Designing a minibinder for a MobA/MobL family protein

The target is a MobA/MobL family protein from Sphingomonadaceae, possibly a single domain of it.

Target sequence: MKIKANAQTRMGKWTAPVPAGKKPLVMLDAGPEVGWGVLRRKLAKHTNDLRQYTHQKLTHGRGPDYLGDWQVDAMHCVFLPEQAPADLLDARRLVERYEADSFDAIKDLACVVKIAIPDPADVVKQWKRIRRFAEYQFVQRDMACIAILHQPWRSGVKADAHVHLIAPARELGRDGFGAFVRPFATDAGAAEIYTAWSNWR

The binder, a 77-residue miniprotein, starts as: GMSKEEAEDVLQKIKDVVGDDNDEVIDSLMDAVENGTPAEEEDLEILKEIVERLEEFGPDPDLSAAAKRLVAALLSN

The two are predicted to dock like this:
């Protein structure tokens, strides 16, 4: 099922952005191996849509844009709180629901964590470890999370493997997205996530 | 003002602190400084965001102060 680019629902005031800028968010180093950022509705000229950002990470920007069919080619999984609607185990439906539950006043979209895997021999082990970490960290706060594995060498790019964790910054319940989880809508979350990662077995 | 060499040094220090995800913007600003051309408006706006987060979040007040001077110098071009 496709959702039109200009379709905010009758209930939403948000129209789908057309990004004009270069950069969707600023990522900062939270500590060794860990990057942190908050995806907000705007940065400079770039106007963000959580569907568009997530589509870019899942497809590497290939195929139709986020309003078309998603040609997902990245390994990923979706974590939800137990009470969430099961339909949202699909990454596209999850972020579509976030945008549907958003109005003009909603400026904070998601936190984004980047966890490096410097040794290519460790990718399988670290992918398992990072998924357990992400599930624990976000689900205990009633947040959803999409974990996305990038392996740049598979497309000829000389760079380390890494995982993007995209976590919408609001609690997710039976009826959809609710209250913001405030450390994770701000840079205060960076230290919290890095401390948790540095202690993670 | 700020000399070319000072500006490039500050940009490199910012690049080292904020991580690789910012390389495209920082390298574009480096090129503008090296070539003596005006920085692109969007790159300056992203640099301003970086500097604000370094002032609030970062532990190095000398870098934050130098980064503010850099922004002012690039805007006066």
């Amino acid at each position: 099922m496709k959702i039109k680019a200009n379709a905010q629902t009758r209930m939403g005031k948000w129209t789908a952005p057309v990004p004009a800028g270069k950069k969707p968010l600023v990522m900062l180093d939270a500590g060794p191996e860990v990057g942190w950022g908050v995806l907000r509705r705007k940065l400079a000229k770039h106007t963000n849509d959580l569907r568009q950002y997530t589509h870019q990470k899942l497809t590497h920007g290939r195929g139709p844009d986020y309003l078309g069919d998603w040609q997902v080619d990245a390994m990923h999984c979706v974590f939800l709180p137990e009470q969430a609607p099961a339909d949202l185990l699909d990454a596209r439906r999850l972020v579509e629901r976030y945008e549907a539950d958003s109005f003009d006043a909603i400026k904070d979209l998601a936190c984004v964590v980047k966890i490096a895997i410097p040794d290519p021999a460790d990718v399988v082990k670290q992918w398992k470890r990072i998924r357990r970490f992400a599930e624990y960290q976000f689900v205990q706060r009633d947040m959803a999370c999409i974990a996305i594995l990038h392996q740049p060498w598979r497309s000829g790019v000389k760079a380390d493997a890494h995982v993007h964790l995209i976590a919408p910054a609001r609690e997710l319940g039976r009826d959809g997205f609710g209250a913001f989880v405030r450390p994770f809508a701000t840079d205060a979350g960076a230290a919290e996530i890095y401390t948790a990662w540095s202690n993670w077995r | 003002g700020m000399s070319k060499e000072e500006a490039e040094d500050v940009l490199q220090k910012i690049k080292d602190v904020v991580g690789d995800d910012n390389d495209e913007v920082i390298d574009s600003l480096m090129d503008a400084v090296e070539n003596g051309t005006p920085a692109e408006e969007e790159d300056l706006e992203i640099l301003k965001e970086i500097v604000e987060r370094l002032e609030e979040f970062g532990p190095d007040p000398d870098l934050s102060a130098a980064a503010k001077r850099l922004v002012a110098a690039l805007l006066s071009n």

The site centers on the target's loop and strand from Lys23 to Ala30, flanked by a loop around Ala44 and a helix bearing Asp187 and Ala190. The binder meets it with a loop around its own Asn22 and with its third helix. All structures and changes in binding here are computational predictions, not measured results. Each design is compared with the working design, the best so far.

What does G19Q+F57M do to the starting binder? The modelled interaction gets stronger. The binder's loop residue Gly19 only grazes the target's Asp29, whereas Gln19 hydrogen-bonds to it, pairs backbones with Met27 and lies against Leu28 and Gly35. In the third helix, Phe57 rests on the target's Ala190, while flexible Met57 also reaches Leu28, Ala30, Trp36 and Asp187. The binder's Val17 gains a backbone bond to Asp29 too. Either mutation could be responsible, and both are carried forward.

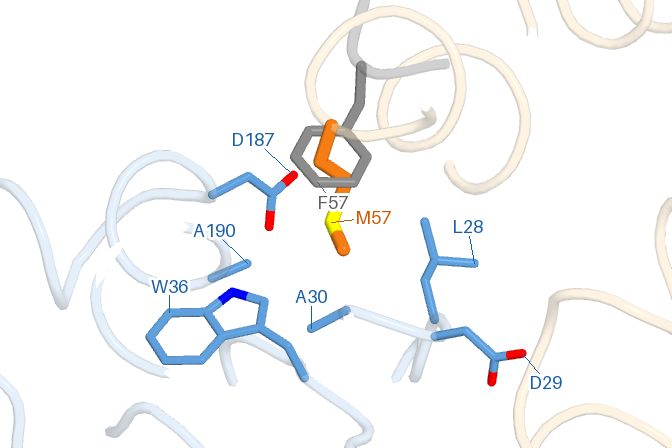
F57M near the target's Leu28, Ala30, Trp36 and Ala190, with the old side chain gray, the new one orange and target residues blue. Dashes in these pictures mark polar contacts in a single prediction; the discussion ignores those that don't recur across predictions.

How does V17L+E45H fare? Predicted affinity falls, and the working design stands. The binder's Val17, in the first helix, bonds to the target's Asp29 through its backbone, and Glu45, in the third, leans on Ala44. The variant cannot be placed reliably. Leucine could in principle make the same backbone bond, so the old contacts offer no clear explanation.

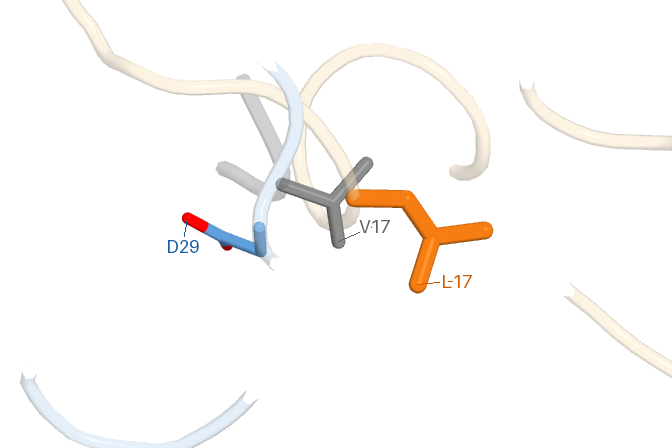
V17L beside the target's Asp29.

What about E56R, in the third helix? It is predicted to stabilize the complex and is kept. The binder's Glu56 sits against the target's Asp187, two negative charges together, and Arg56 replaces that pairing with a salt bridge. This probably outweighs its new proximity to the target's positive Arg40. Elsewhere, the binder's Glu49 loses a salt bridge to Arg40, Glu41 gains one to Lys45, and Arg53 gains a hydrogen bond to the Trp36 backbone.

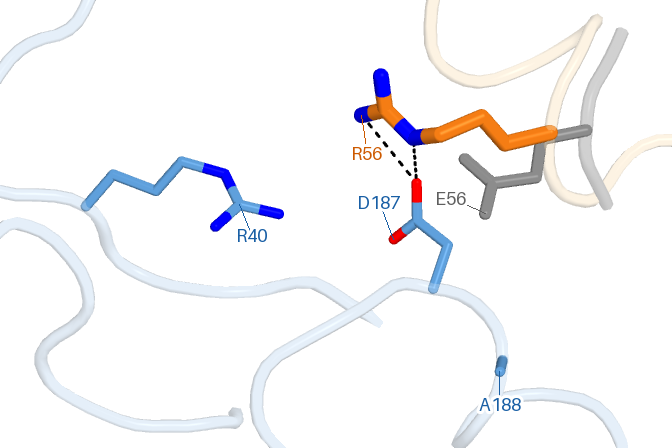
E56R with the target's Arg40, Asp187 and Ala188.

Where does E24D+I46K lead? Predicted affinity drops sharply, and neither mutation is retained. The binder's Glu24, in the second helix, rests on the target's Gly21, while Ile46, in the third, brushes Val26 and Ala44. No trustworthy arrangement emerges for the variant. Lysine may be unwelcome in a nonpolar spot near the target's own lysines, though this design does not separate the two mutations.

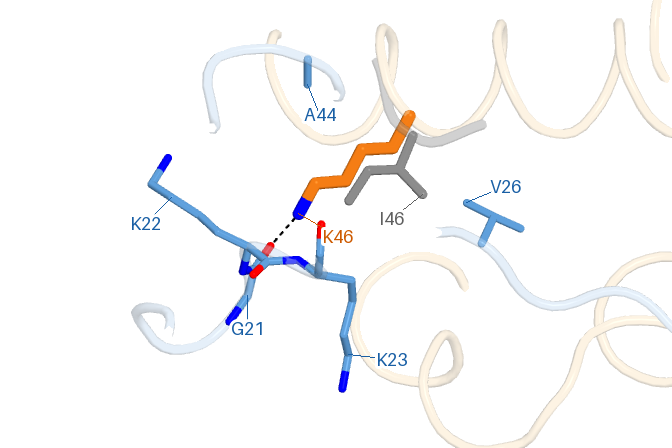
I46K near the target's Lys22, Lys23, Val26 and Ala44.

And D21L+R53Y? The modelled interaction gets much weaker, so the pair is dropped. The binder's loop residue Asp21 has only glancing contact with the target's Lys23, Lys57 and Lys114. Arg53, in the third helix, hydrogen-bonds to the backbone of the target's Val26 and Trp36, lies on Leu28 and forms a salt bridge with Asp187. Both mutations remove a charge that complements its surroundings, and the resulting position of the binder is uncertain.

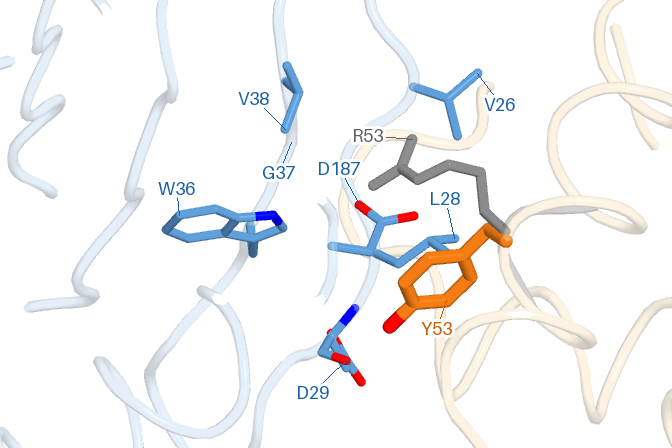
R53Y, laid onto the earlier design's pose, among the target's Val26, Leu28, Trp36 and Asp187.

What follows from N22F+M57L? This design is predicted to destabilize the complex severely and is set aside. The binder's Asn22 hydrogen-bonds to the backbone of the target's Leu25 and Met27, which a phenylalanine side chain cannot do. Branched leucine may also fit differently from Met57 against the target's Leu28, Trp36 and Ala190. Without a dependable model, the lost hydrogen bonds are only the likelier cause.

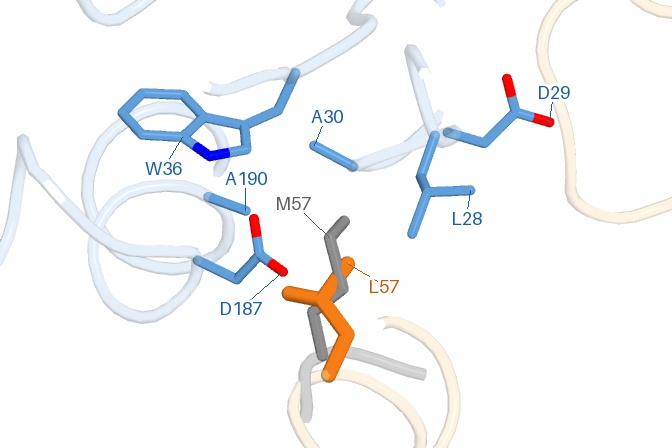
M57L near the target's Leu28, Trp36, Asp187 and Ala190.

How does the third helix take E42M+I46P+L54S? Predicted affinity falls steeply, leaving the working design in place. The binder's Glu42 touches the target's Lys22 and hydrogen-bonds to His46, while Ile46 skims Val26 and Ala44, and Leu54 skims Leu28. The variant finds no convincing fit. Proline disrupts helices and serine gives up hydrophobic bulk, so damage to the binder's own fold is plausible.

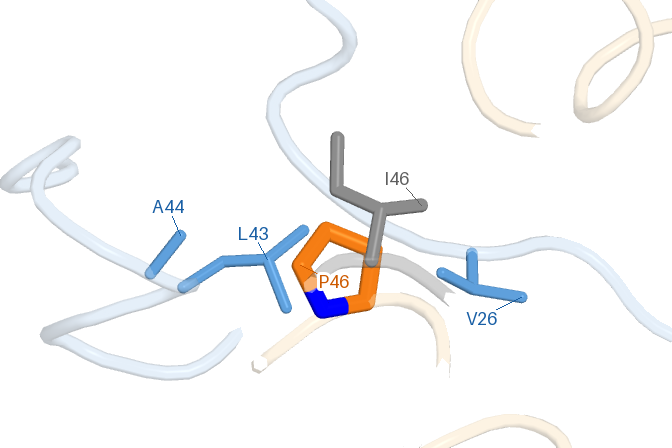
I46P beside the target's Val26, Leu43 and Ala44.

What happens with V18F alone? The modelled interaction becomes far weaker, and valine stays. The binder's Val18 nestles against the target's Leu28, between two binder residues that pair with the target's backbone. With phenylalanine, no clear binding geometry remains. The ring is probably too large for this closely fitted loop.

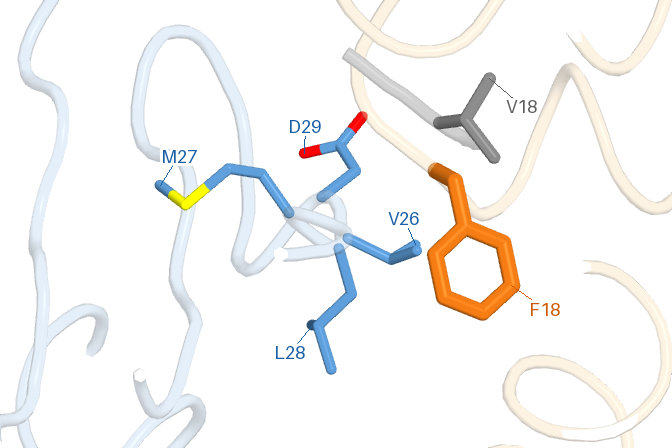
V18F against the target's Val26, Met27, Leu28 and Asp29.

What is the effect of D21Q+E42Q+L54M? It is predicted to destabilize the complex and is not adopted. The binder's Gln21 settles on the target's Lys23, which Asp21 only grazes, but Gln42 loses the His46 hydrogen bond and the Lys22 contact. Met54, like leucine, hardly reaches Leu28. The binder's Asp20 gains a salt bridge to Lys114, yet removing two negative charges beside a lysine-rich surface may cost more.

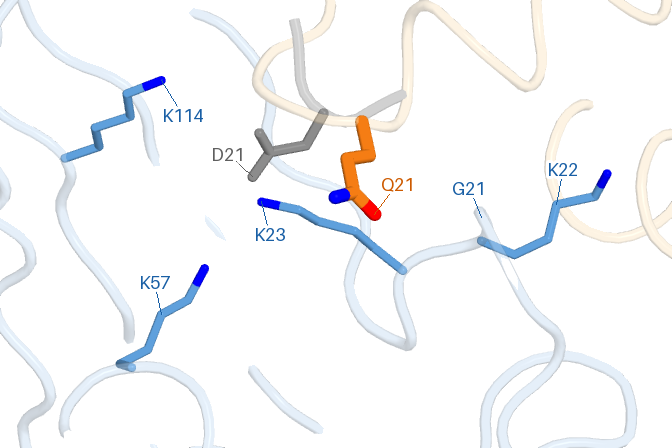
D21Q near the target's Lys23, Lys57 and Lys114.

Now consider Q19D+R56E+M57F: which way does it go? Predicted affinity declines, and the working design holds. The binder's Asp19 keeps the backbone pairing with the target's Met27 and forms a salt bridge with Lys114, as does Asp20, but it loses the Asp29 hydrogen bond. Glu56 gives up the Asp187 salt bridge, and Phe57 lies on Asp187 and Ala188, away from Leu28 and Trp36. The binder shifts, and its Asn22 and Arg53 lose bonds to the target's backbone. Undoing the favorable E56R probably contributes.

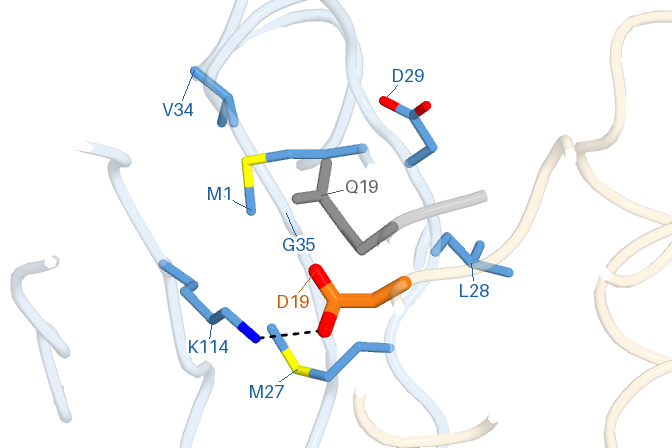
Q19D with the target's Met27, Leu28, Asp29 and Lys114.

What does R53Y do by itself? Predicted affinity plunges, and arginine is retained. The complex can no longer be modelled with confidence, so this mutation could alone account for the result of D21L+R53Y. A stiff aromatic ring probably cannot reach the backbone of the target's Val26 and Trp36 as the binder's slender Arg53 does, and it offers Asp187 no charge.

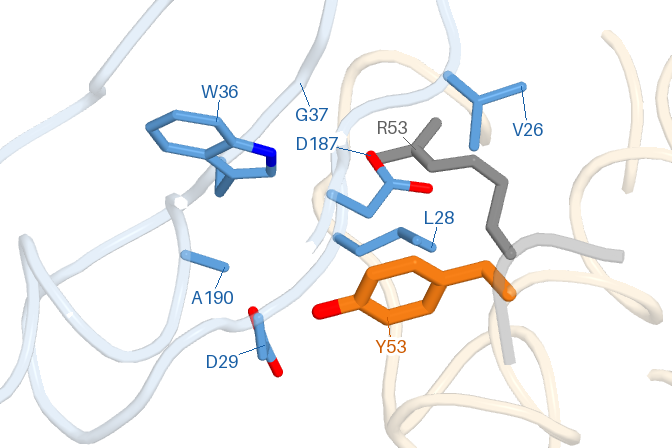
R53Y among the target's Val26, Leu28, Trp36 and Asp187.

How about E24F+E49P? The pair is predicted to destabilize the complex greatly and is discarded. The binder's Glu24 lies on the target's Gly21, and Glu49 on Leu43. The variant's placement is unreliable, but a proline in the middle of the third helix could distort the segment carrying Arg53 and Arg56. Phenylalanine may also be a poor neighbor for the target's Lys22 and Lys23.

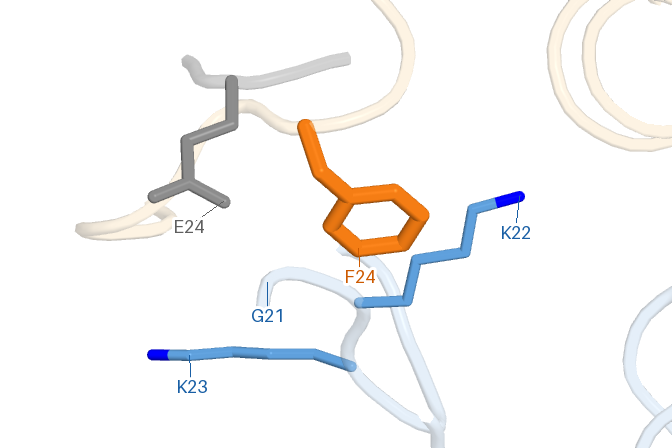
E24F beside the target's Gly21, Lys22 and Lys23.

What comes of M57S? Predicted affinity is essentially unchanged, and the working design keeps methionine. The binder's Met57 covers the target's Leu28, Trp36, Asp187 and Ala190, whereas Ser57 scarcely reaches Asp187. The binder's Asn22 and Arg53 lose bonds to the target's backbone and Arg56 loses its salt bridge, while Asp20 gains one with Lys114. These contacts do not explain the even result, which suggests that methionine's broad packing is dispensable.

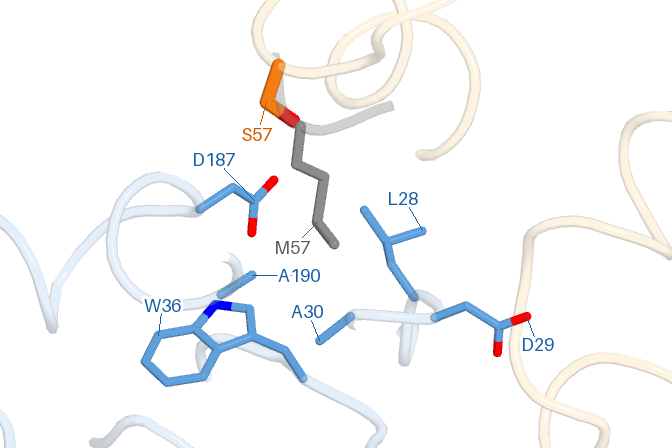
M57S near the target's Leu28, Trp36, Asp187 and Ala190.

What does E24D+R53Q bring? The modelled interaction gets much stronger, and this becomes the working design. The binder's Asp24 trades contact with the target's Gly21 for a salt bridge to Lys23. Gln53 gives up arginine's salt bridge to Asp187 but keeps the backbone hydrogen bonds to Val26 and Trp36 and now rests on Val26. The binder's Leu54, Arg56 and Met57 close in on Leu28, Asp187 and Ala30, respectively. A shorter hydrogen-bond donor may let the helix sit closer, though the credit cannot be divided. E24D also appeared in E24D+I46K, which points to the lysine as the problem there.

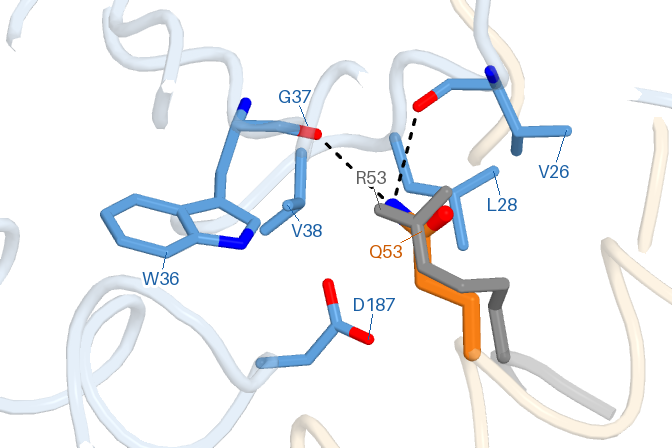
R53Q with the target's Val26, Leu28, Trp36 and Asp187.

What does Q19R+Q53E do from here? Predicted affinity falls a long way, so both glutamines stay. The binder's Gln19 bonds to the target's Met27 and Asp29, and Gln53 to the backbone of Val26 and Trp36. The variant has no well-defined position. Glutamate resembles glutamine in shape but cannot donate hydrogen bonds to backbone carbonyls, and it brings negative charge toward the target's Asp187. Arg19 may also crowd the loop.

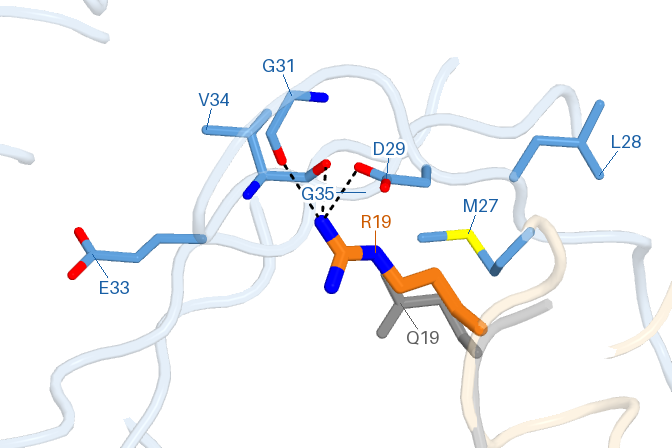
Q19R near the target's Met27, Leu28, Asp29 and Gly35.

How does V17K+D21E+P59L compare? It is predicted to stabilize the complex, and all three mutations are carried forward. The binder's Lys17 preserves valine's backbone bond to the target's Asp29. Asp21 has a backbone hydrogen bond with Lys23, while the longer Glu21 instead lies on Met27 and forms a salt bridge with Lys114. In the loop after the third helix, Pro59 makes no lasting contact, but Leu59 covers the target's Ala30 and Ala191. Both the charge pair and the added nonpolar contact may help.

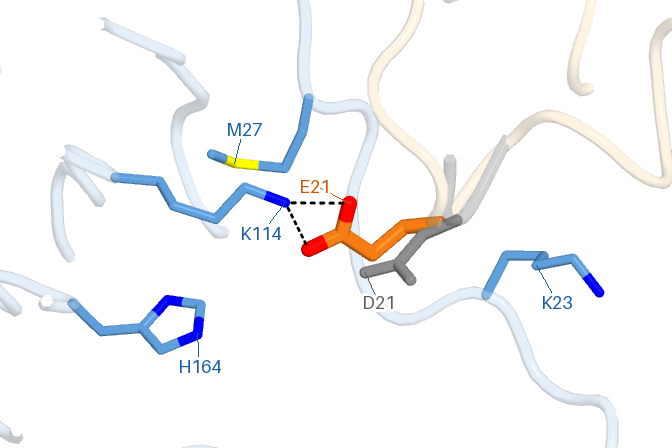
D21E with the target's Lys23, Met27 and Lys114.

And what of D24E+E42R? The modelled interaction gets weaker, and the working design is unchanged. The binder's Asp24, by now only lightly touching the target's Lys23, becomes a glutamate that grazes Gly21. Arg42 loses glutamate's hydrogen bond to His46 and puts positive charge near Lys22. The binder's Glu21 also loses its hold on Met27 and Lys114. Repulsion is a plausible cause, though neither mutation is isolated.

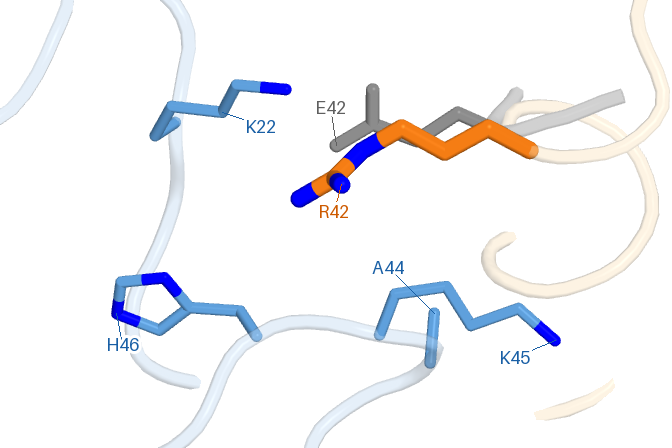
E42R near the target's Lys22, Ala44, Lys45 and His46.

The best design overall is the one reached with V17K+D21E+P59L. Relative to the start it carries V17K+G19Q+D21E+E24D+R53Q+E56R+F57M+P59L, with far higher predicted affinity and a confidently modelled interface.

Final sequence: GMSKEEAEDVLQKIKDKVQDENDDVIDSLMDAVENGTPAEEEDLEILKEIVEQLERMGLDPDLSAAAKRLVAALLSN

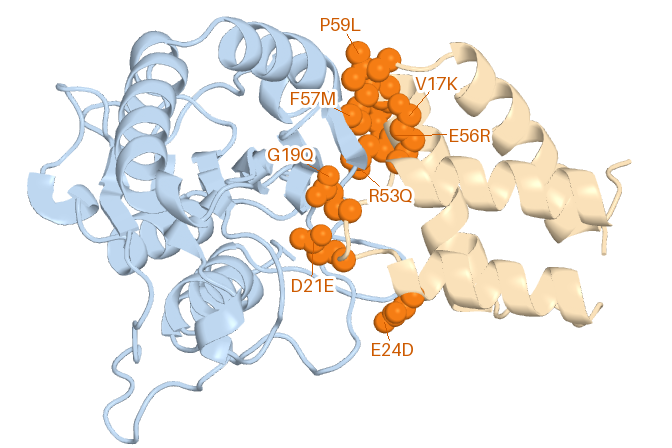
The whole final complex, with the target pale blue, the binder pale orange and side chains that differ from the start as orange spheres.

What, then, does this target want? The predictions favor a binder that satisfies its backbone from Leu25 to Asp29 and at Trp36. Binder positions 17 and 19 do so through their own backbone, with glutamine at 19 adding side-chain bonds, while Asn22 and a flexible donor at 53, glutamine in the best design, supply the rest. Around the target's Leu28, Ala30 and Ala191, the predictions favor nonpolar side chains of modest size: the binder's Val18, Leu54 and Leu59. Methionine fits at 57, though serine does about as well where tested.

The predictions also favor matched charges: a positive residue at binder position 56 for the target's Asp187, and acidic ones at 21, 24, 42 and 45 toward its lysines and His46. The clearest things to avoid are phenylalanine at 18 and tyrosine at 53. On the less certain evidence of combined mutations, the predictions also disfavor proline in the third helix, positive charge at 42 or 46, phenylalanine at 22 and glutamate at 53.